# Tuning a minibinder against a DUF424 protein from Parvarchaeum

The surface this binder covers centers on the final strand of the target, a DUF424 domain-containing protein from Parvarchaeum. Hydrophobic side chains line that strand, with asparagine-rich loops and an aromatic patch nearby. Nothing here comes from a binding experiment: all structures and outcomes are computed.

Target sequence: MAFSMKIHNKGESNEIIAVCDSALLGKTLNDDEKEIEFLVSPDFYGNETLEWDEIKIALIRGSNINIIGNDVVELASKEGIINQNNTIDINGIKHAQVYVI

Starting binder, 78 residues: RPPVRVPIRLELPPGLLDESDEELRRAFARALRRALATLRRLAPGERVRVEVTLVMPAVSLAAQERILRVLREAAREQ

Computed backbone of the complex, before any changes:
Amino acid sequence: MAFSMKIHNKGESNEIIAVCDSALLGKTLNDDEKEIEFLVSPDFYGNETLEWDEIKIALIRGSNINIIGNDVVELASKEGIINQNNTIDINGIKHAQVYVI
Amino acid sequence: RPPVRVPIRLELPPGLLDESDEELRRAFARALRRALATLRRLAPGERVRVEVTLVMPAVSLAAQERILRVLREAAREQ
Repeated sequence: MAFSMKIHNKGESNEIIAVCDSALLGKTLNDDEKEIEFLVSPDFYGNETLEWDEIKIALIRGSNINIIGNDVVELASKEGIINQNNTIDINGIKHAQVYVI
Repeated sequence: RPPVRVPIRLELPPGLLDESDEELRRAFARALRRALATLRRLAPGERVRVEVTLVMPAVSLAAQERILRVLREAAREQ
């Protein structure tokens, strides 16, 4: 399993860590029932092929996150980073956003 | 001593992100008020880290920065 990650505003209070399953990069997910069109943009999620161990460290240390993909959601849930019950399904693909206030 | 992590799940009406910052802030404040009041009653004096999960898509940095800013403004009013 491979992932892409980009850290926005690194070191600032509004730091956001964006992670996706690498297989989703550049794809547009369409969910007609929810009227969602979701572009998995490399501008936001990066353009990397990283292993989970590096992603995990960043997500555990970080604060605000945005993740998309069934693999990253499953692994992040197992680590207690997110709750799978608090995800949205976009045409079979799970997405989660967590904000620290 | 590390703070207690408190997850809060927010479901918001479709199109709320198209509204003004003030409309968004009011919606967030209303949604947060009940959860934060309950927390303060059940765990008085605890240091807490509130983690808000939004059940809606957001794919741009600008949208997420806006959401984070407005959420924090709404939380400070509580």

The binder's second strand pairs with the target's last, as V50, V52 and L54 make backbone hydrogen bonds to target I101, Y99 and Q97, respectively. The binder's second helix lies alongside, covering target F44, Y99 and I101, and the loop between them reaches target I36 and F38. Each variant is made from the working design, the best so far, and compared with it. All mutations are in the binder.

## 1. Position 49

The first variant changes R to Y at position 49, and predicted affinity decreases. On the binder's second strand, R49 lies against target V100 and donates a hydrogen bond to the backbone of target G62. Tyrosine keeps the V100 contact but loses the bond, which is the likely cost. A new hydrogen bond from binder Q64 to target Q97 does not make up for it, and R49 stays.

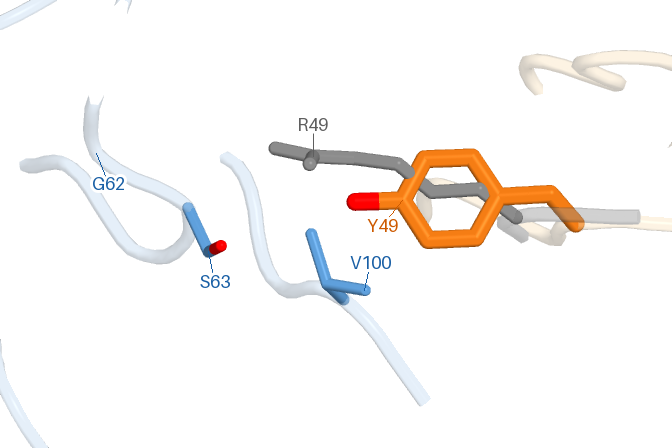
R to Y at position 49 near target G62, S63 and V100, with the old side chain gray, the new one orange and target residues blue. Dashes in these pictures mark polar contacts in a single prediction; the text counts only contacts that most of the models share.

## 2. Position 49

With R to N at position 49, the variant is inferior by the score. Asparagine can donate hydrogen bonds, but it makes no lasting contact here with G62, V100 or any other target residue. It is probably too short to span the gap that arginine crosses.

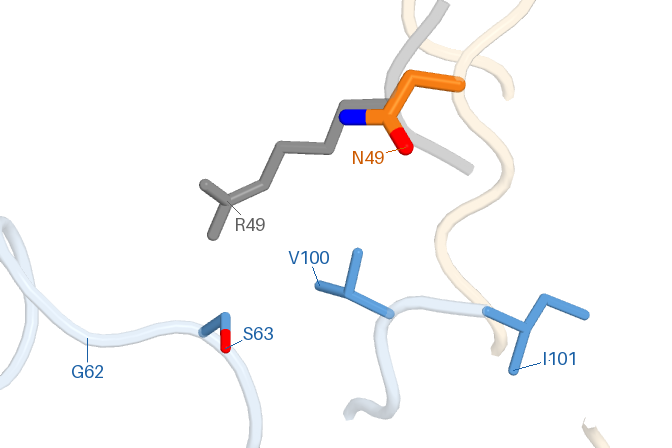
R to N at position 49, with target G62, S63, V100 and I101.

## 3. Position 59

Changing V to Q at position 59 leaves the prediction about level. This loop residue rests against target F38 as either valine or glutamine, so the contact does not seem to require a purely hydrophobic side chain. The working design keeps V59.

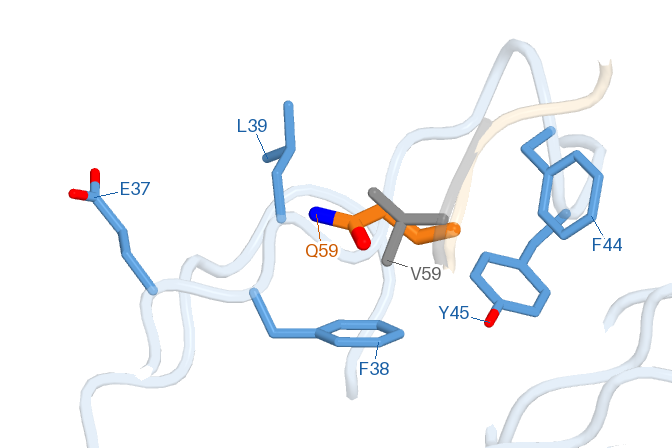
V to Q at position 59, beside target F38, L39, F44 and Y45.

## 4. Position 61

The mutation L to T at position 61 comes out behind in the prediction. From the second helix, L61 touches target H8 and F44. Threonine stays against H8 and hydrogen-bonds to it, but gives up F44. Binder Q64 also shifts, gaining a bond to target Q97 and losing packing against target N66. Covering the aromatic ring with leucine appears to be worth more than the added polar bonds, and L61 remains.

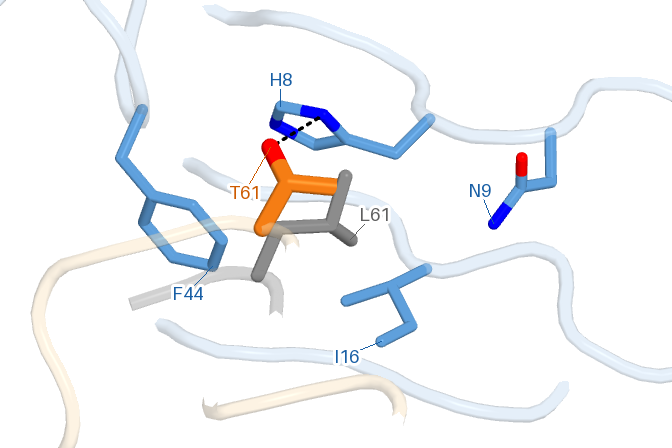
L to T at position 61, with target H8, N9, I16 and F44.

## 5. Position 49

Predicted affinity decreases with R to H at position 49. Like tyrosine, histidine touches target V100 without bonding to the G62 backbone. Binder P57 also loses contact with target F38. The missing G62 bond is common to the replacements so far, suggesting that arginine's long reach and donor tip are what suit this site.

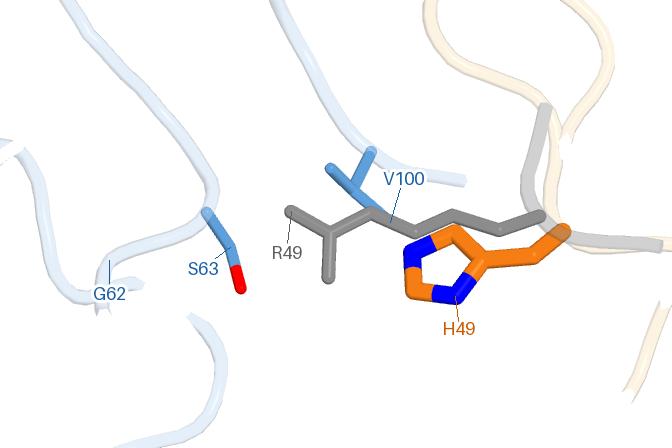
R to H at position 49, near target G62, S63 and V100.

## 6. Position 51

This variant carries E to R at position 51 and is inferior by the score. E51, on the second strand, only grazes target V98, Y99 and V100. Arginine settles against V98 and bonds to the backbone of target I81, but binder R49 loses its bond to target G62. Two positive charges side by side on the strand may disturb each other, so a local gain could cost a more useful contact. E51 is kept.

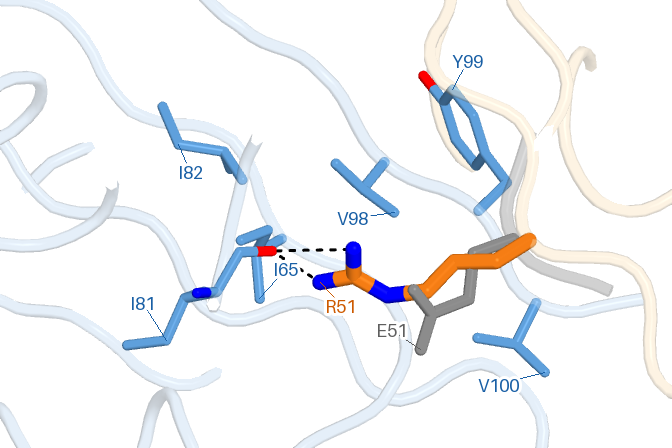
E to R at position 51, with target I81, I82, V98, Y99 and V100.

## 7. Position 72

Changing R to H at position 72 puts the variant behind in the prediction. From the second helix, R72 bonds to the backbones of target S13 and V100 while lying against I101. Histidine retains the V100 and I101 contacts but misses S13, and binder Q64 loses its bond to target N66. The shorter side chain probably cannot bridge the target's loop and strand, and R72 stays.

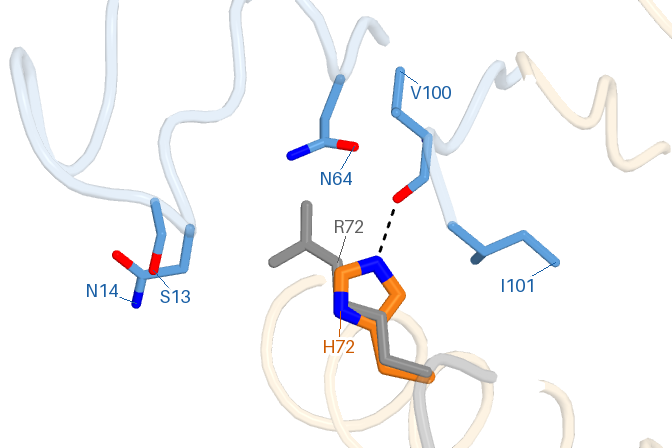
R to H at position 72, among target S13, N14, V100 and I101.

## 8. Positions 65 and 68

Two helix mutations come together, E to K at position 65 and L to F at position 68, and predicted affinity decreases. E65 hydrogen-bonds to target N9, whereas lysine finds no stable partner. Phenylalanine touches the same target residues as leucine: N14, N64 and Y99.

Elsewhere, binder V52 gains packing with target Y99, but binder L32 leaves target I101, and binder R9 and R49 lose their bonds to target N86 and G62. The binder may have shifted in its site. Neither mutation can be blamed individually, and neither is kept.

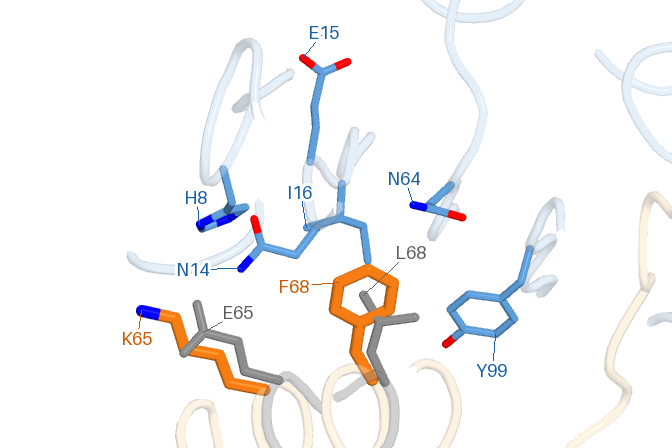
E to K at position 65 and L to F at position 68, near target H8, N14, N64 and Y99, with the old binder overlaid on the new pose.

## 9. Position 64

With Q to S at position 64, predicted affinity increases. On the second helix, Q64 presses against target F44, N66 and Y99 and hydrogen-bonds to N66. Serine gives these up and touches target I16 instead. Meanwhile, binder T53 and L54 gain packing against target V98 and Q97.

The local contacts alone do not explain the gain. One reading is that glutamine crowds this spot, and a smaller residue lets the paired strands sit closer. This variant becomes the working design.

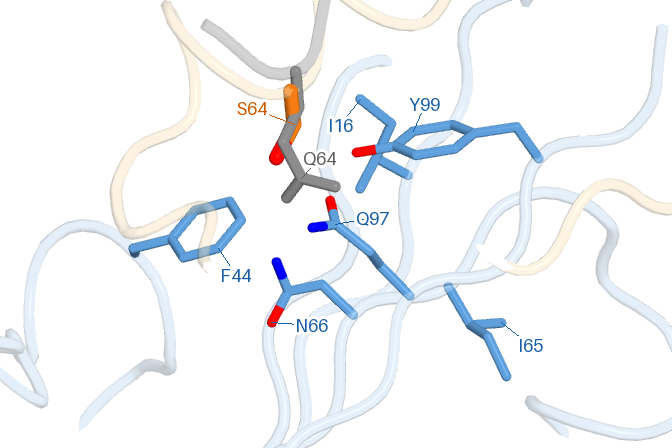
Q to S at position 64, with target I16, F44, N66, Q97 and Y99.

## 10. Position 53

The mutation T to Y at position 53 comes out ahead in the prediction. On the second strand, threonine touches target N86 and V98. Tyrosine keeps these, extends to I82 and N83, and hydrogen-bonds to the N83 backbone. A broad ring with a polar tip plausibly suits this partly hydrophobic, partly polar surface.

Binder R5 gains a bond to the backbone of target I81, while binder R49 and E51 gain contact with target S63 and V98. Binder R9 loses its bond to target N86, and binder L54 its packing with target Q97. Y53 joins S64 in the working design.

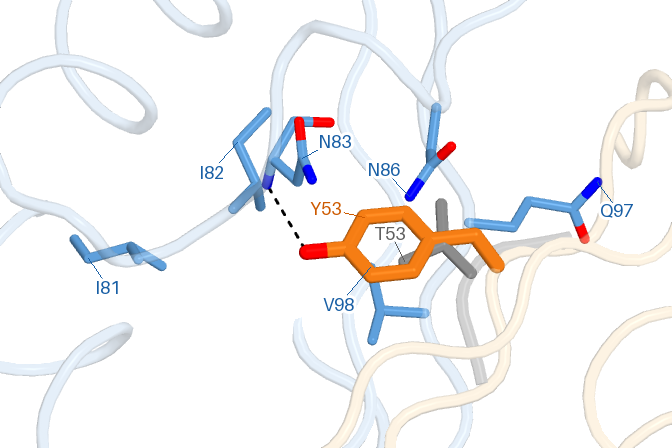
T to Y at position 53, with target I82, N83, N86 and V98.

## 11. Position 64

Changing S to T at position 64 makes little difference by the score. In this comparison serine only brushes target I16, F44, N66 and Y99, while threonine rests against F44. The site appears to tolerate the extra methyl group without rewarding it, so S64 stays.

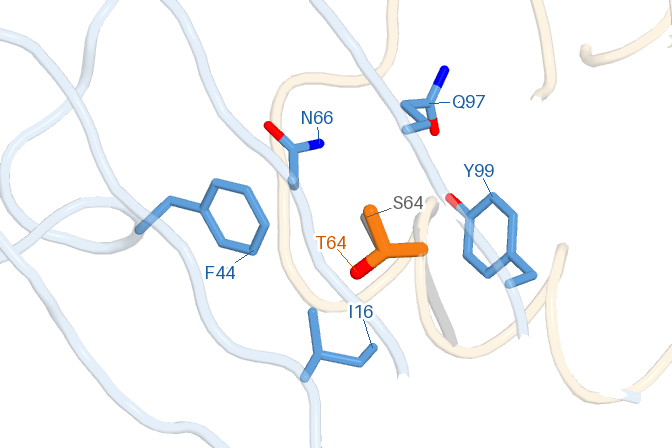
S to T at position 64, near target I16, F44, N66 and Y99.

## 12. Positions 49 and 51

This variant combines R to F at position 49 with E to Y at position 51, and predicted affinity decreases sharply. Phenylalanine holds none of arginine's contacts with target G62, S63 and V100. Tyrosine keeps target V98 and adds V100.

Binder R9 regains its bond to target N86, but binder R5 loses its bonds to the backbones of target G80 and I81, and binder Y53 its bond to target N83. Losing R49 probably contributes, given the earlier variants, though the size of the drop cannot be assigned to either mutation. Both are discarded.

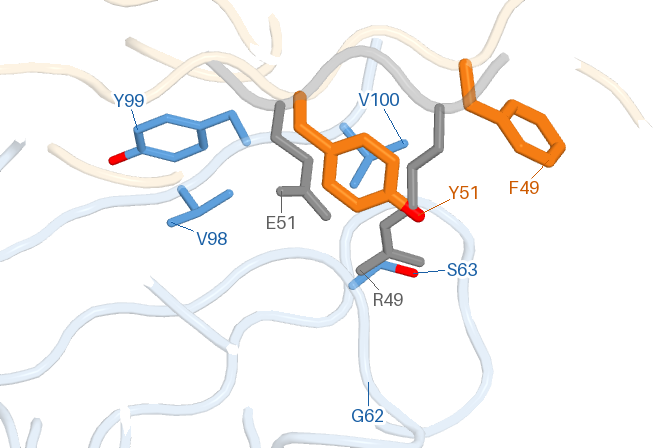
R to F at position 49 and E to Y at position 51, with target G62, S63, V98 and V100.

## 13. Positions 52 and 53

Together, V to L at position 52 and Y to L at position 53 are inferior by the score. V52 pairs with the backbone of target Y99 and touches I101. L52 instead pairs with target Q97 and touches Y99, suggesting that the strand has slipped out of register. L53 reaches target N86 and T87 but loses tyrosine's contacts with I82, N83 and V98.

Binder R9 recovers its bond to target N86, but binder L32 leaves target I101, and binder R49 leaves target G62 and S63. Either mutation could drive the shift. The working design keeps V52 and Y53.

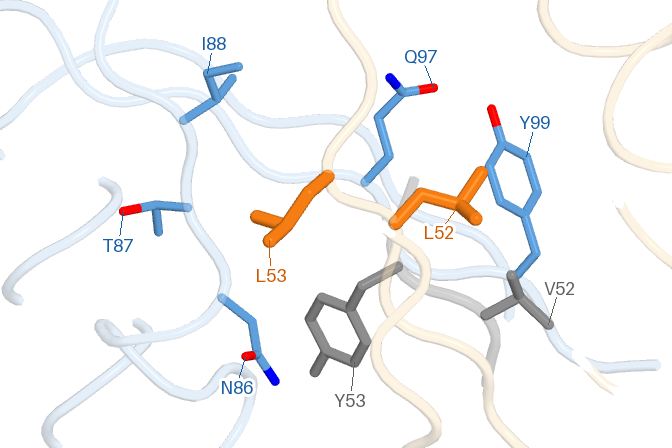
V to L at position 52 and Y to L at position 53, near target N86, T87, Q97 and Y99, with the old binder overlaid on the new pose.

## 14. Position 75

With A to R at position 75, predicted affinity is essentially unchanged. Late in the second helix, alanine already touches target I101. Arginine keeps that contact and adds a bond to the I101 backbone, while binder R49 loses contact with target S63. A bond at the exposed end of the target chain may be worth little, and A75 remains.

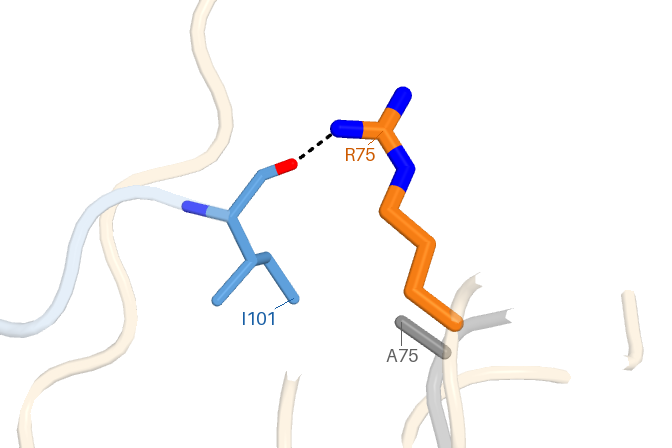
A to R at position 75, beside target I101.

## 15. Positions 55 and 59

Two loop mutations, V to M at position 55 and V to G at position 59, together come out ahead in the prediction. V55 touches target I88, and the longer, flexible methionine also spreads over N86 and T87. Glycine gives up valine's contact with target F38 and only skims that patch.

Binder P57 gains contact with target I88, binder L54 regains packing with target Q97, and binder R9 bonds to target N86 again. Binder R49 and Y53 lose packing with target S63 and N83. Methionine may supply coverage while glycine lets the loop adjust, but neither is tested alone. Both enter the working design.

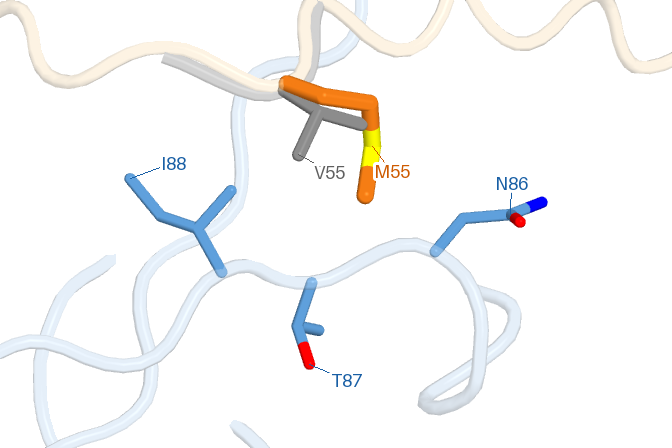
V to M at position 55, with target N86, T87 and I88.

## 16. Positions 56 and 64

Pairing M to Q at position 56 with S to T at position 64 yields about the same predicted affinity. Loop residue 56 bonds to target Q97 through its own backbone, which glutamine does as readily as methionine. At position 64, both serine and threonine now touch target F44. The preserved contacts fit the level result, and neither mutation is adopted.

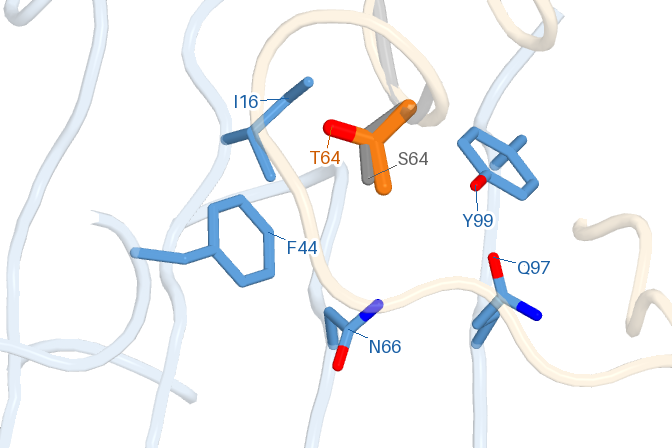
S to T at position 64, among target I16, F44, N66 and Y99.

## The final design

The best design is variant 15, which carries T to Y at position 53, V to M at position 55, V to G at position 59 and Q to S at position 64. It is far superior to the starting binder by the score, and its interface is predicted with confidence.

Final sequence: RPPVRVPIRLELPPGLLDESDEELRRAFARALRRALATLRRLAPGERVRVEVYLMMPAGSLAASERILRVLREAAREQ

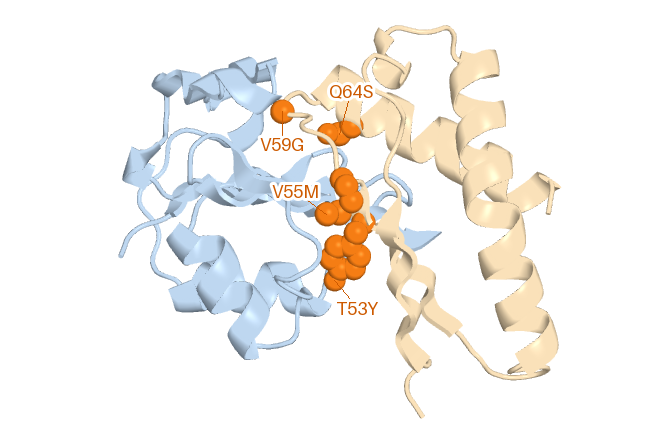
The whole final complex, with the target pale blue, the binder pale orange and side chains that differ from the start as orange spheres.

## What this target wants from a binder

The predictions favor a binder strand held in register, with V50, V52 and L54 paired to target I101, Y99 and Q97. Hydrophobic binder residues surround this pairing: I67, L68 and L71 cover target Y99, while L32, L71 and A75 meet target I101. Several of these are never varied, so their role is inferred from the models.

At the edges, the predictions favor arginine at binder positions 49 and 72, long enough to reach the target backbone at G62 and S13. They favor tyrosine at position 53 for the surface around target I82 and N83, leucine at position 61 against target F44, and a small serine or threonine at position 64. In the binder's loop, M55 and G59 are favored as a pair.

The predictions disfavor replacing the edge arginines with shorter or aromatic residues, placing another arginine at position 51, and trading the F44 contact of L61 for a hydrogen bond. Every variant that breaks the bond from binder R49 to target G62 falls behind, even when position 49 itself is untouched. An added contact is therefore best judged alongside what it displaces elsewhere.